The starting design is a 67-residue minibinder that lays two helices against a largely helical patch of its target, a ubiquinone biosynthesis protein from Pseudomonadota.

Target: MGDLSFQQQACTLSLEEGLIEYRSYLQMNNKKQLKDAPYSSIIRDHDITHVIFGLDTSLEQESLLDSWLFSGASWKLKDLLAYGKLPELKELNKYLGREVGYVRLIGMVISLIPKKILIWKRARRMKKKWPFKSYEEYLKMRICDIRDEFGIKILLPEERKIKNPVIWSGLI

Starting design: NDDDDDDDLKFILMAFLEALFGFLFRLLIEEYYKKEDSDSDSKLLKFLEKALEAIQRLANEILEDDQ

Computed backbone of the complex, before any changes:
């Protein structure tokens, strides 16, 4: 299982090129790419955070991304709610509760705490928080340069490695 | 080994705050879906929004340098 280019700290792709790589990865893994409604960018905004913080779409890495957003991003609650209210995420949450089970999902989150501690420590060292909604000026910058500007040190491959990842397909 | 106990406590608190945020955030989403089927105001929505904002502020304070 190879890492995506933006999962390397020194990635020289631009942010918008990293977004293309991330979305191609979703398609290759039989995950439906969500489309923003007209005049909305909330799905793109969230996908961009996967790129800049160097995380793929596994459930474990989504949980690690939550830690980056919680501690290392600048956001308004309304913007997070717009993403969280997506019907596609409601269906995904129902599927996970039914097929994986809430106890197993909670156990997964608890098992990630050592990795989350690394994230919180690195978020504390950031020079400025990632602007969840206002990143347009960075789209053509190289990811490595953005990470240097913000002081972002993403998790190393060994630090984000998951022994038994939860793999899902079908609905989103 | 001899870790900084103050840092360990801060990160234990961060783990709790992040978990609480996630739990309350899910409750808020569910309340929004219920509200879509109803015209009544929800004091629970307002409480959850304020609680989430307070948790965010506390987490930011924990992560800031001691200035």
């Amino acid at each position: 299982m190879g890492d995506l280019s933006f999962q390397q700290q020194a990635c020289t792709l631009s942010l918008e090129e990293g977004l293309i790589e991330y979305r191609s990865y979703l398609q290759m893994n039989n995950k439906k790419q969500l489309k923003d409604a007209p005049y909305s960018s909330i799905i793109r905004d969230h996908d961009i955070t996967h790129v800049i913080f160097g995380l793929d779409t596994s459930l474990e890495q989504e949980s690690l991304l939550d830690s980056w957003l919680f501690s290392g991003a600048s956001w308004k609650l309304k913007d997070l709610l717009a993403y969280g209210k997506l019907p596609e995420l409601k269906e995904l949450n129902k599927y996970l509760g039914r097929e994986v089970g809430y106890v197993r999902l909670i156990g997964m989150v608890i098992s990630l705490i050592p990795k989350k501690i690394l994230i919180w420590k690195r978020a504390r060292r950031m020079k400025k928080k990632w602007p969840f909604k206002s990143y347009e000026e960075y789209l053509k910058m190289r990811i490595c340069d953005i990470r240097d500007e913000f002081g972002i040190k993403i998790l190393l491959p060994e630090e984000r490695k998951i022994k038994n990842p939860v793999i899902w397909s079908g609905l989103i | 080994n001899d870790d900084d106990d103050d840092d360990d406590l801060k990160f234990i608190l961060m783990a709790f705050l992040e978990a609480l945020f996630g739990f309350l955030f899910r409750l808020l989403i569910e309340e929004y879906y219920k509200k879509e089927d109803s015209d009544s105001d929800s004091k629970l929505l307002k409480f959850l929004e304020k609680a989430l904002e307070a948790i965010q502020r506390l987490a930011n304070e924990i992560l800031e340098d001691d200035q």

The binder's first helix runs from the target's Trp120, across Phe70, to a group of leucines at 77, 80 and 81. Its side of the interface is mostly hydrophobic, though the binder's Glu18 hydrogen-bonds to the target's Ser67 and Trp120 and forms a salt bridge with Lys116. The second helix lies alongside, touching the target's Phe70, Ser71, Trp75 and Leu77.

All structures and outcomes here come from computer prediction, and none has been measured. Each trial makes replacements in the binder and is compared with the working design, the best one so far.

## Trial 1: positions 11, 14 and 60

What does Phe11Lys/Met14Val/Asn60Glu do? Phe11 rests on the target's Ile117, Trp120 and Lys121, Met14 touches its Phe70 and Trp120, and Asn60 hydrogen-bonds to its Lys129.

Result: Computed binding goes down sharply, and the binder can no longer be placed reliably. Losing hydrophobic cover around the target's Trp120 is a plausible cause, but the three replacements cannot be judged separately.

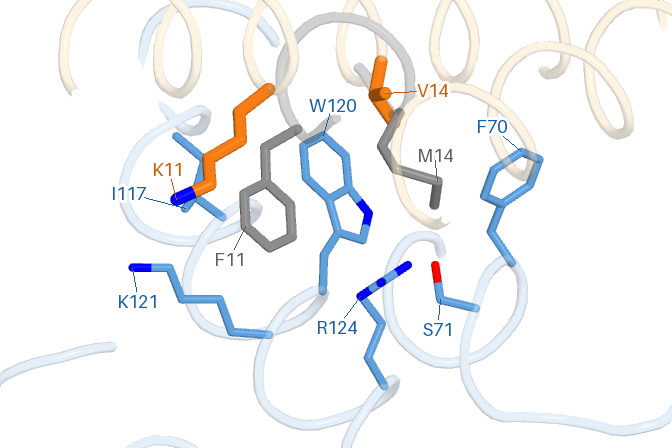
Phe11Lys and Met14Val near the target's Phe70, Ile117 and Trp120, with old side chains gray, new ones orange and target residues blue. These views use one predicted model apiece and draw its polar contacts as dashes; the discussion ignores those that don't recur across predictions.

## Trial 2: position 55

Ile55, on the second helix, touches the target's Phe70. How does Ile55Phe fare?

Result: It underperforms in silico. The new ring finds no lasting contact with the target, and the nearby contact with the target's Leu77 passes from binder Glu49 to Glu53. The ring may be too bulky for this spot.

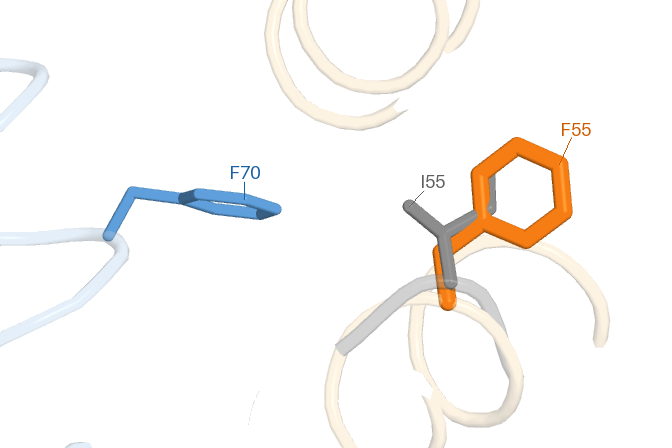
Ile55Phe beside the target's Phe70.

## Trial 3: position 11

What happens with Phe11Tyr, which adds a hydroxyl to the ring lying against the target's Ile117, Trp120 and Lys121?

Result: Computed binding goes up, and Tyr11 enters the working design. It touches the same three residues, so the contacts do not explain the gain. A polar tip may suit a site bordered by lysine.

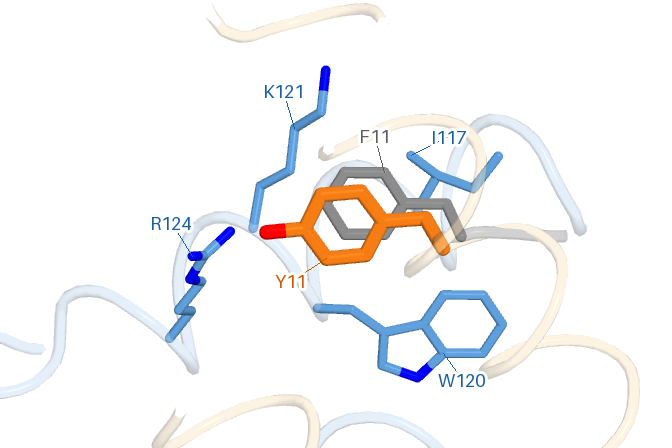
Phe11Tyr with the target's Ile117, Trp120, Lys121 and Arg124.

## Trial 4: position 32

Tyr32, late in the first helix, leans on the target's Lys85. What is the effect of Tyr32Glu?

Result: Computed binding holds about level, and Tyr32 stays. The glutamate touches the target's Leu81 and Lys85 and forms a salt bridge with the lysine. Charge pairing may simply make up for the lost ring.

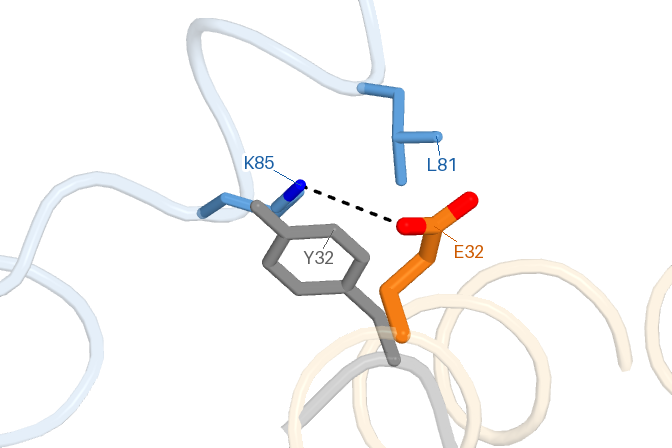
Tyr32Glu near the target's Leu81 and Lys85.

## Trial 5: position 22

Gly22, in the first helix, has no consistent contact with the target. What does Gly22Phe bring?

Result: There is little change in silico, and the working design keeps glycine. The ring reaches the target's Asp66 and Phe70, so there appears to be room for it, but added contact need not improve a design.

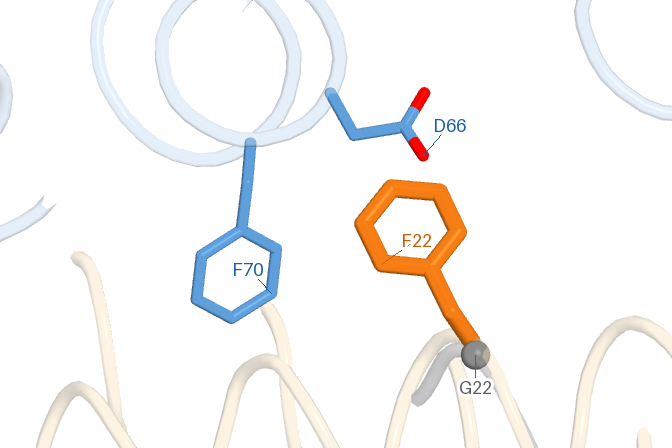
Gly22Phe with the target's Asp66 and Phe70.

## Trial 6: positions 15, 32 and 64

Ala15 sits against the target's Trp120, Tyr32 meets its Lys85, and Glu64 grazes its Lys129. How does Ala15Leu/Tyr32Phe/Glu64Arg compare?

Result: The variant underperforms badly in silico. Leu15 touches the target's Ile113 as well as Trp120, Phe32 keeps the lysine contact, and Arg64 has no stable partner. Crowding at 15 or a positive charge near the target's Lys129 could be responsible, though neither is tested alone.

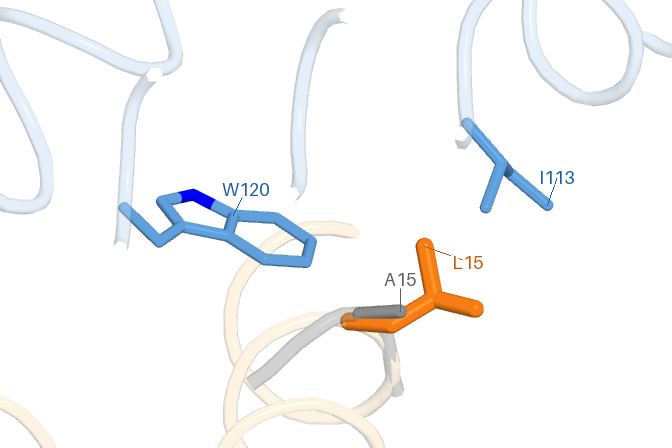
Ala15Leu near the target's Ile113 and Trp120.

## Trial 7: position 52

On the second helix, Leu52 meets the target's Leu77. What follows from Leu52Tyr?

Result: Computed binding goes down. Tyr52 reaches the target's Phe70 as well as Leu77, but the binder shifts. Despite new contacts near the start of the first helix, Met14 leaves the target's Phe70, and Ala15 and Glu18 no longer nestle against its Trp120. The larger ring seems to lever the binder out of position.

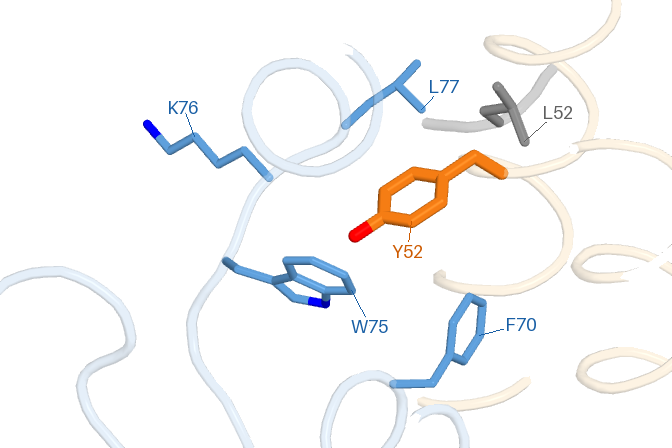
Leu52Tyr among the target's Phe70, Trp75 and Leu77.

## Trial 8: position 33

Tyr33 hydrogen-bonds to the backbone of the target's Lys85 and lies against its Lys90. What does Tyr33Leu do?

Result: This design underperforms in silico. Leu33 only brushes the two lysines. A shorter, wholly nonpolar side chain probably has little to offer this charged edge.

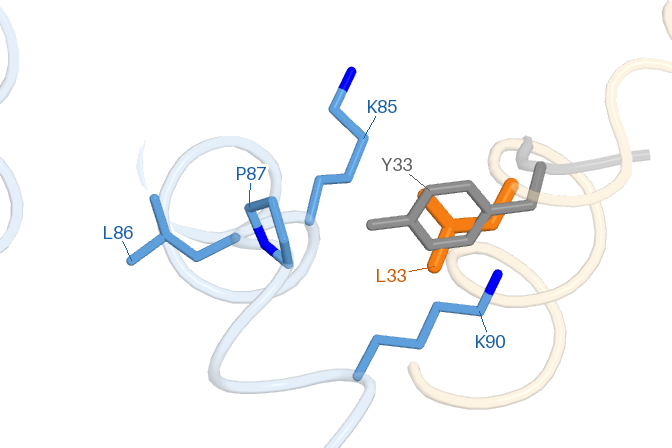
Tyr33Leu near the target's Lys85, Pro87 and Lys90.

## Trial 9: positions 7, 15 and 49

How does Asp7Asn/Ala15Arg/Glu49Asp turn out? In the working design, Asp7 grazes the target's Arg124, Ala15 touches its Trp120, and Glu49 touches its Leu77.

Result: Computed binding goes down steeply, with no dependable placement of the binder. A long, charged arginine beside the target's Trp120 is a reasonable suspect, but the other replacements may contribute.

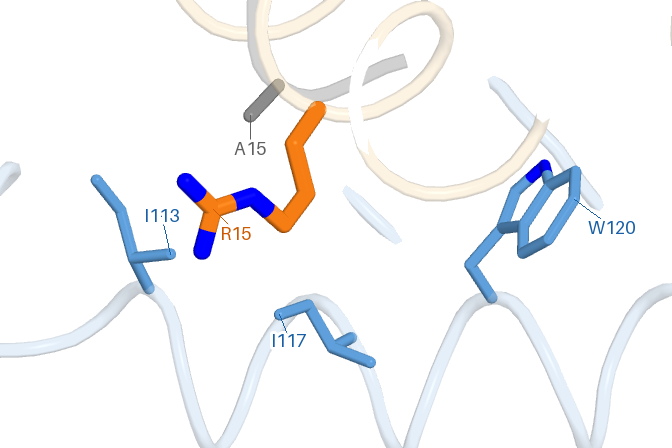
Ala15Arg with the target's Ile113, Ile117 and Trp120.

## Trial 10: positions 1, 15 and 17

Asn1 makes glancing contact with the target's Arg125, Ala15 meets its Trp120, and Leu17 meets its Phe70. What comes of Asn1Gln/Ala15Ser/Leu17Phe?

Result: The combination underperforms in silico. Ser15 and Phe17 keep the same partners, while Gln1 holds none, and binder Tyr33 takes over a contact with the target's Lys85 from Ile29. These small differences reveal no clear cause.

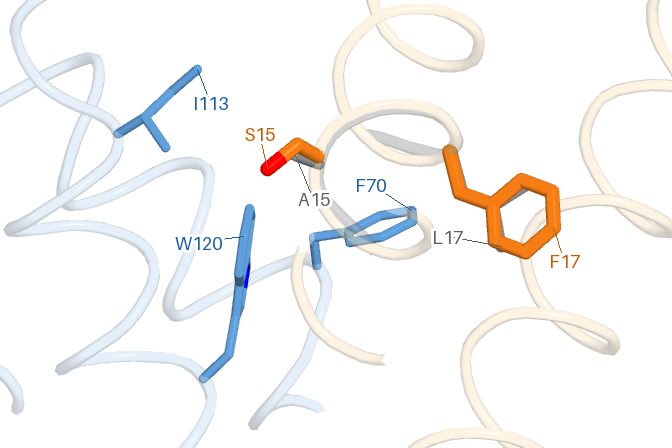
Ala15Ser and Leu17Phe near the target's Phe70 and Trp120.

## Trial 11: position 55

What does Ile55Tyr do where isoleucine touches the target's Phe70?

Result: Computed binding goes down a long way, and the position of the binder becomes uncertain. Both aromatic replacements here do worse than isoleucine, which suggests limited space. Burying a hydroxyl may add a further cost.

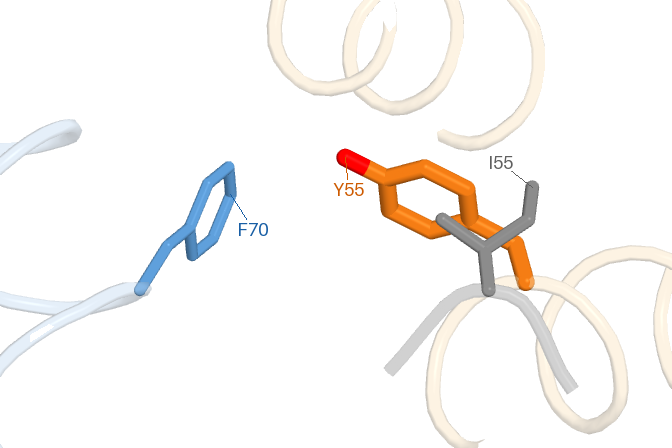
Ile55Tyr beside the target's Phe70.

## Trial 12: position 10

Lys10, early in the first helix, lies close to the target's Arg124, which is also positive. What happens with Lys10Arg?

Result: It outperforms the working design in silico and is carried forward. The like charges remain close, but Arg10 now lies against the target's arginine, and binder Tyr33 gains side-on contact with the target's Lys85. The flat ends of two arginines can stack despite their charge, which may explain the gain.

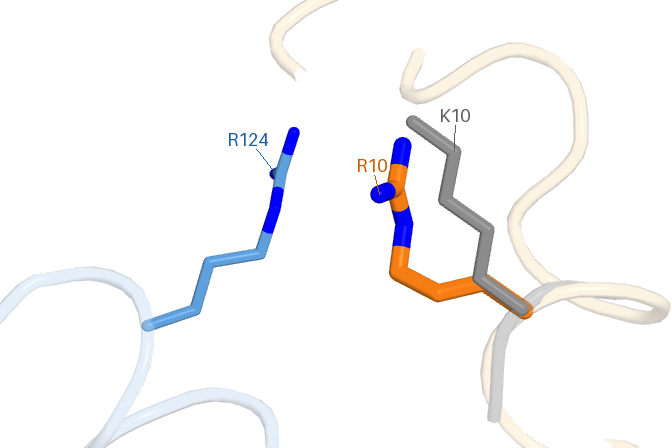
Lys10Arg next to the target's Arg124.

## Trial 13: position 10

With Arg10 now resting against the target's Arg124, how does Arg10Tyr compare?

Result: Computed binding goes down, so Arg10 remains. Tyrosine keeps the contact and removes the like charge, but binder Leu63 loses a backbone hydrogen bond to the same target arginine. The ring may hold that residue in a less useful position.

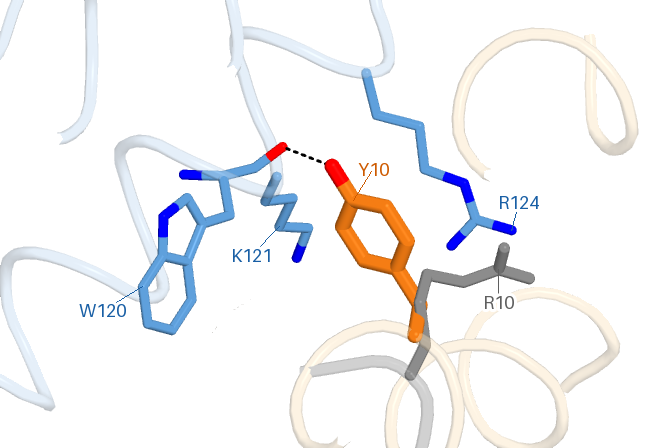
Arg10Tyr with the target's Trp120, Lys121 and Arg124.

## Trial 14: position 66

The binder's Asp66, in its tail, forms a salt bridge with the target's Arg124. What does Asp66Glu change?

Result: The two designs are about even in silico, and aspartate stays. Glu66 only skims the arginine, and binder Tyr32 and Tyr33 each shed a contact. This salt bridge, coming from a probably mobile tail, seems to count for little.

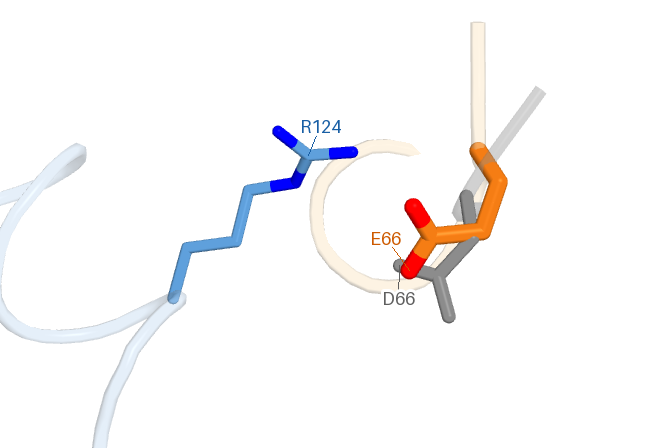
Asp66Glu in the binder, near the target's Arg124.

## Trial 15: positions 14, 18 and 52

What is the effect of Met14Ser/Glu18Tyr/Leu52Met? Met14 and Glu18 both touch the target's Phe70 and Trp120, with Glu18 also making polar bonds to its Ser67, Lys116 and Trp120. Leu52 touches its Leu77.

Result: The variant underperforms severely in silico and yields no trustworthy arrangement of the complex. Removing hydrophobic bulk and a polar network together probably undermines the center of the interface, though no single replacement can be blamed.

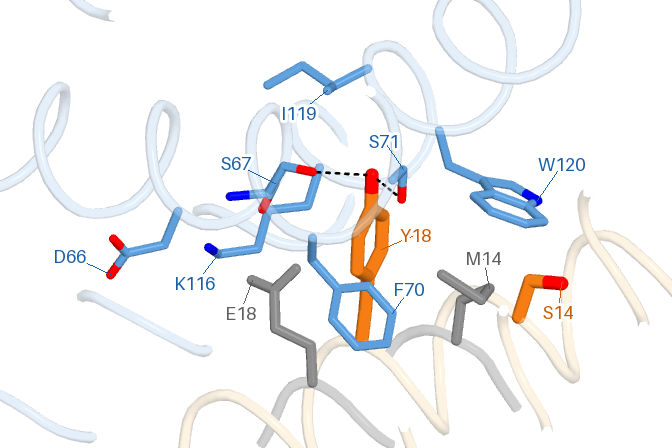
Glu18Tyr and Met14Ser among the target's Ser67, Phe70, Lys116 and Trp120.

## Trial 16: position 52

How does Leu52Ala fare, shortening the side chain that meets the target's Leu77?

Result: Computed binding is essentially unchanged, and Leu52 is kept. Alanine still touches the target's Leu77, as binder Phe21 now does too, while Ile55 loses contact with the target's Phe70. This site seems to accommodate a smaller residue more easily than the bulky tyrosine.

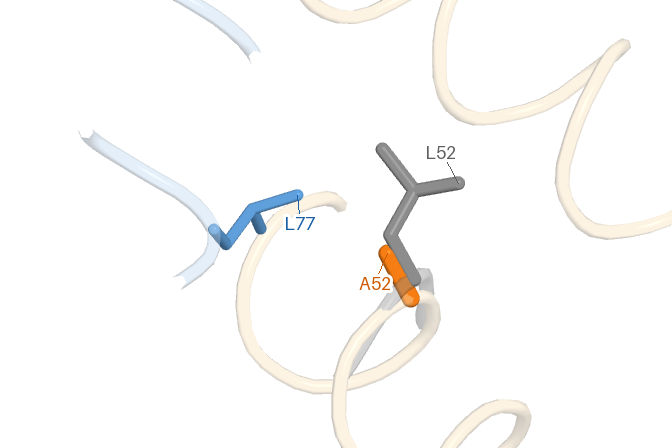
Leu52Ala beside the target's Leu77.

## Trial 17: position 14

Met14 touches both Phe70 and Trp120 of the target. What does Met14Phe do?

Result: Computed binding goes down sharply. Phe14 keeps both partners and adds the target's Ser71, and binder Asp7 gains a salt bridge. However, binder Leu17, Tyr32 and Glu49 lose their contacts with the target's Phe70, Leu81 and Leu77, respectively. A rigid ring probably cannot settle where flexible methionine does, disturbing the fit further along.

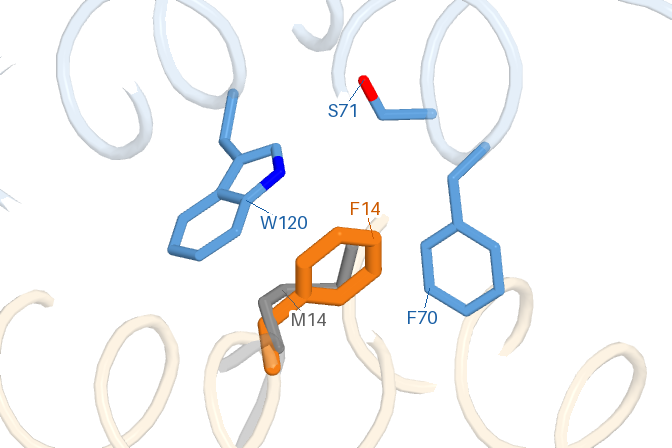
Met14Phe with the target's Phe70, Ser71 and Trp120.

## Trial 18: positions 22, 56 and 65

Gly22 has no regular partner, Gln56 touches the target's Trp75 and hydrogen-bonds to its backbone, and the backbone of Asp65 hydrogen-bonds to the target's Arg124. What follows from Gly22Phe/Gln56Lys/Asp65Ala?

Result: The trio outperforms the working design in silico, and all three are adopted. Phe22 meets the target's Asp66 and Phe70, Lys56 touches Trp75 without the hydrogen bond, and Ala65 keeps its backbone bond.

Binder Leu63 gains contact with the target's Trp120 and Ala123, and Gln67 bonds to the backbone of its Arg124, while the binder's Ile55 contact and Asp66 salt bridge disappear. A closer fit at this end of the binder may help. Gly22Phe alone made little difference earlier, and no one replacement can take the credit.

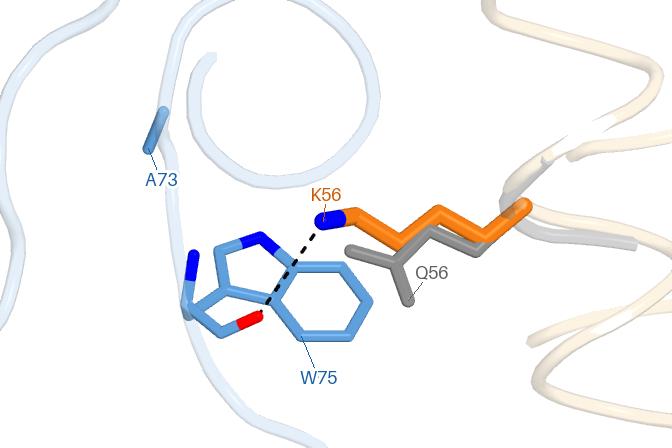
Gln56Lys near the target's Ala73 and Trp75.

## Trial 19: position 33

What happens with Tyr33Asp, where tyrosine bonds to the backbone of the target's Lys85 and touches its Lys90?

Result: Computed binding hardly moves, and Tyr33 stays. Asp33 trades the backbone bond for a salt bridge with the target's Lys90, and binder Ile29 picks up contact with its Lys85. Since leucine did worse here, a polar interaction seems to matter more than the ring.

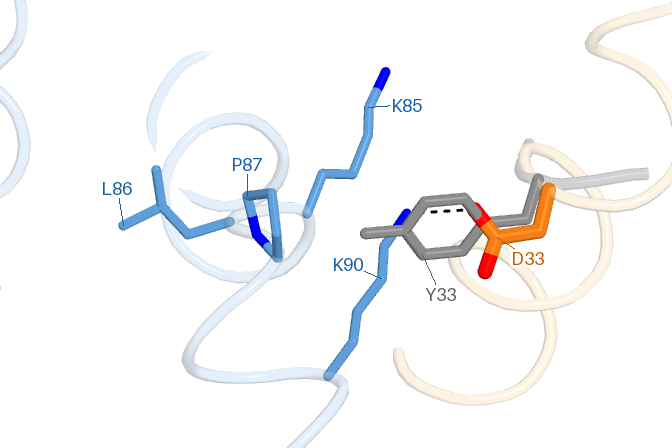
Tyr33Asp near the target's Lys85, Pro87 and Lys90.

## What this target wants

The best design comes from trial 18 and carries Lys10Arg/Phe11Tyr/Gly22Phe/Gln56Lys/Asp65Ala. It far outperforms the starting design in silico, and its interface is predicted with confidence.

Final design: NDDDDDDDLRYILMAFLEALFFFLFRLLIEEYYKKEDSDSDSKLLKFLEKALEAIKRLANEILEADQ

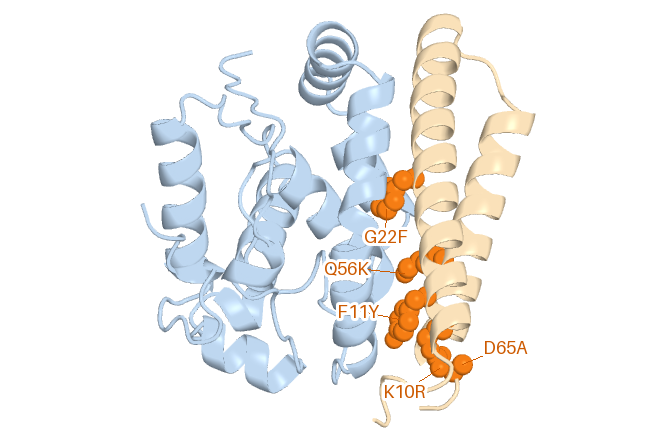
The final complex, with the target pale blue, the binder pale orange and the side chains that differ from the start as orange spheres.

The predictions favor a first helix that fits closely over the target's Phe70 and Trp120, with tyrosine at binder position 11 and flexible methionine at 14. They also support keeping small Ala15 and the polar network of Glu18, although those were changed only in combinations. Binder Phe21, Phe25 and Leu28 cover the target's Trp75 and its leucines at 77, 80 and 81 with hydrophobic side chains, but were never varied.

At the basic edges, the predictions favor arginine at binder position 10, against the target's Arg124, and tyrosine or an acidic residue at 32 and 33, near its Lys85 and Lys90. On the second helix they favor modest aliphatic side chains at 52 and 55. Phe22, Lys56 and Ala65 are supported as a set.

The replacements to avoid, by these predictions, are phenylalanine at 14, tyrosine at 10 or 52, either ring at 55, and leucine at 33. An extra contact or salt bridge is no guarantee of better computed binding, especially when it disturbs the fit around the target's Phe70 and Trp120.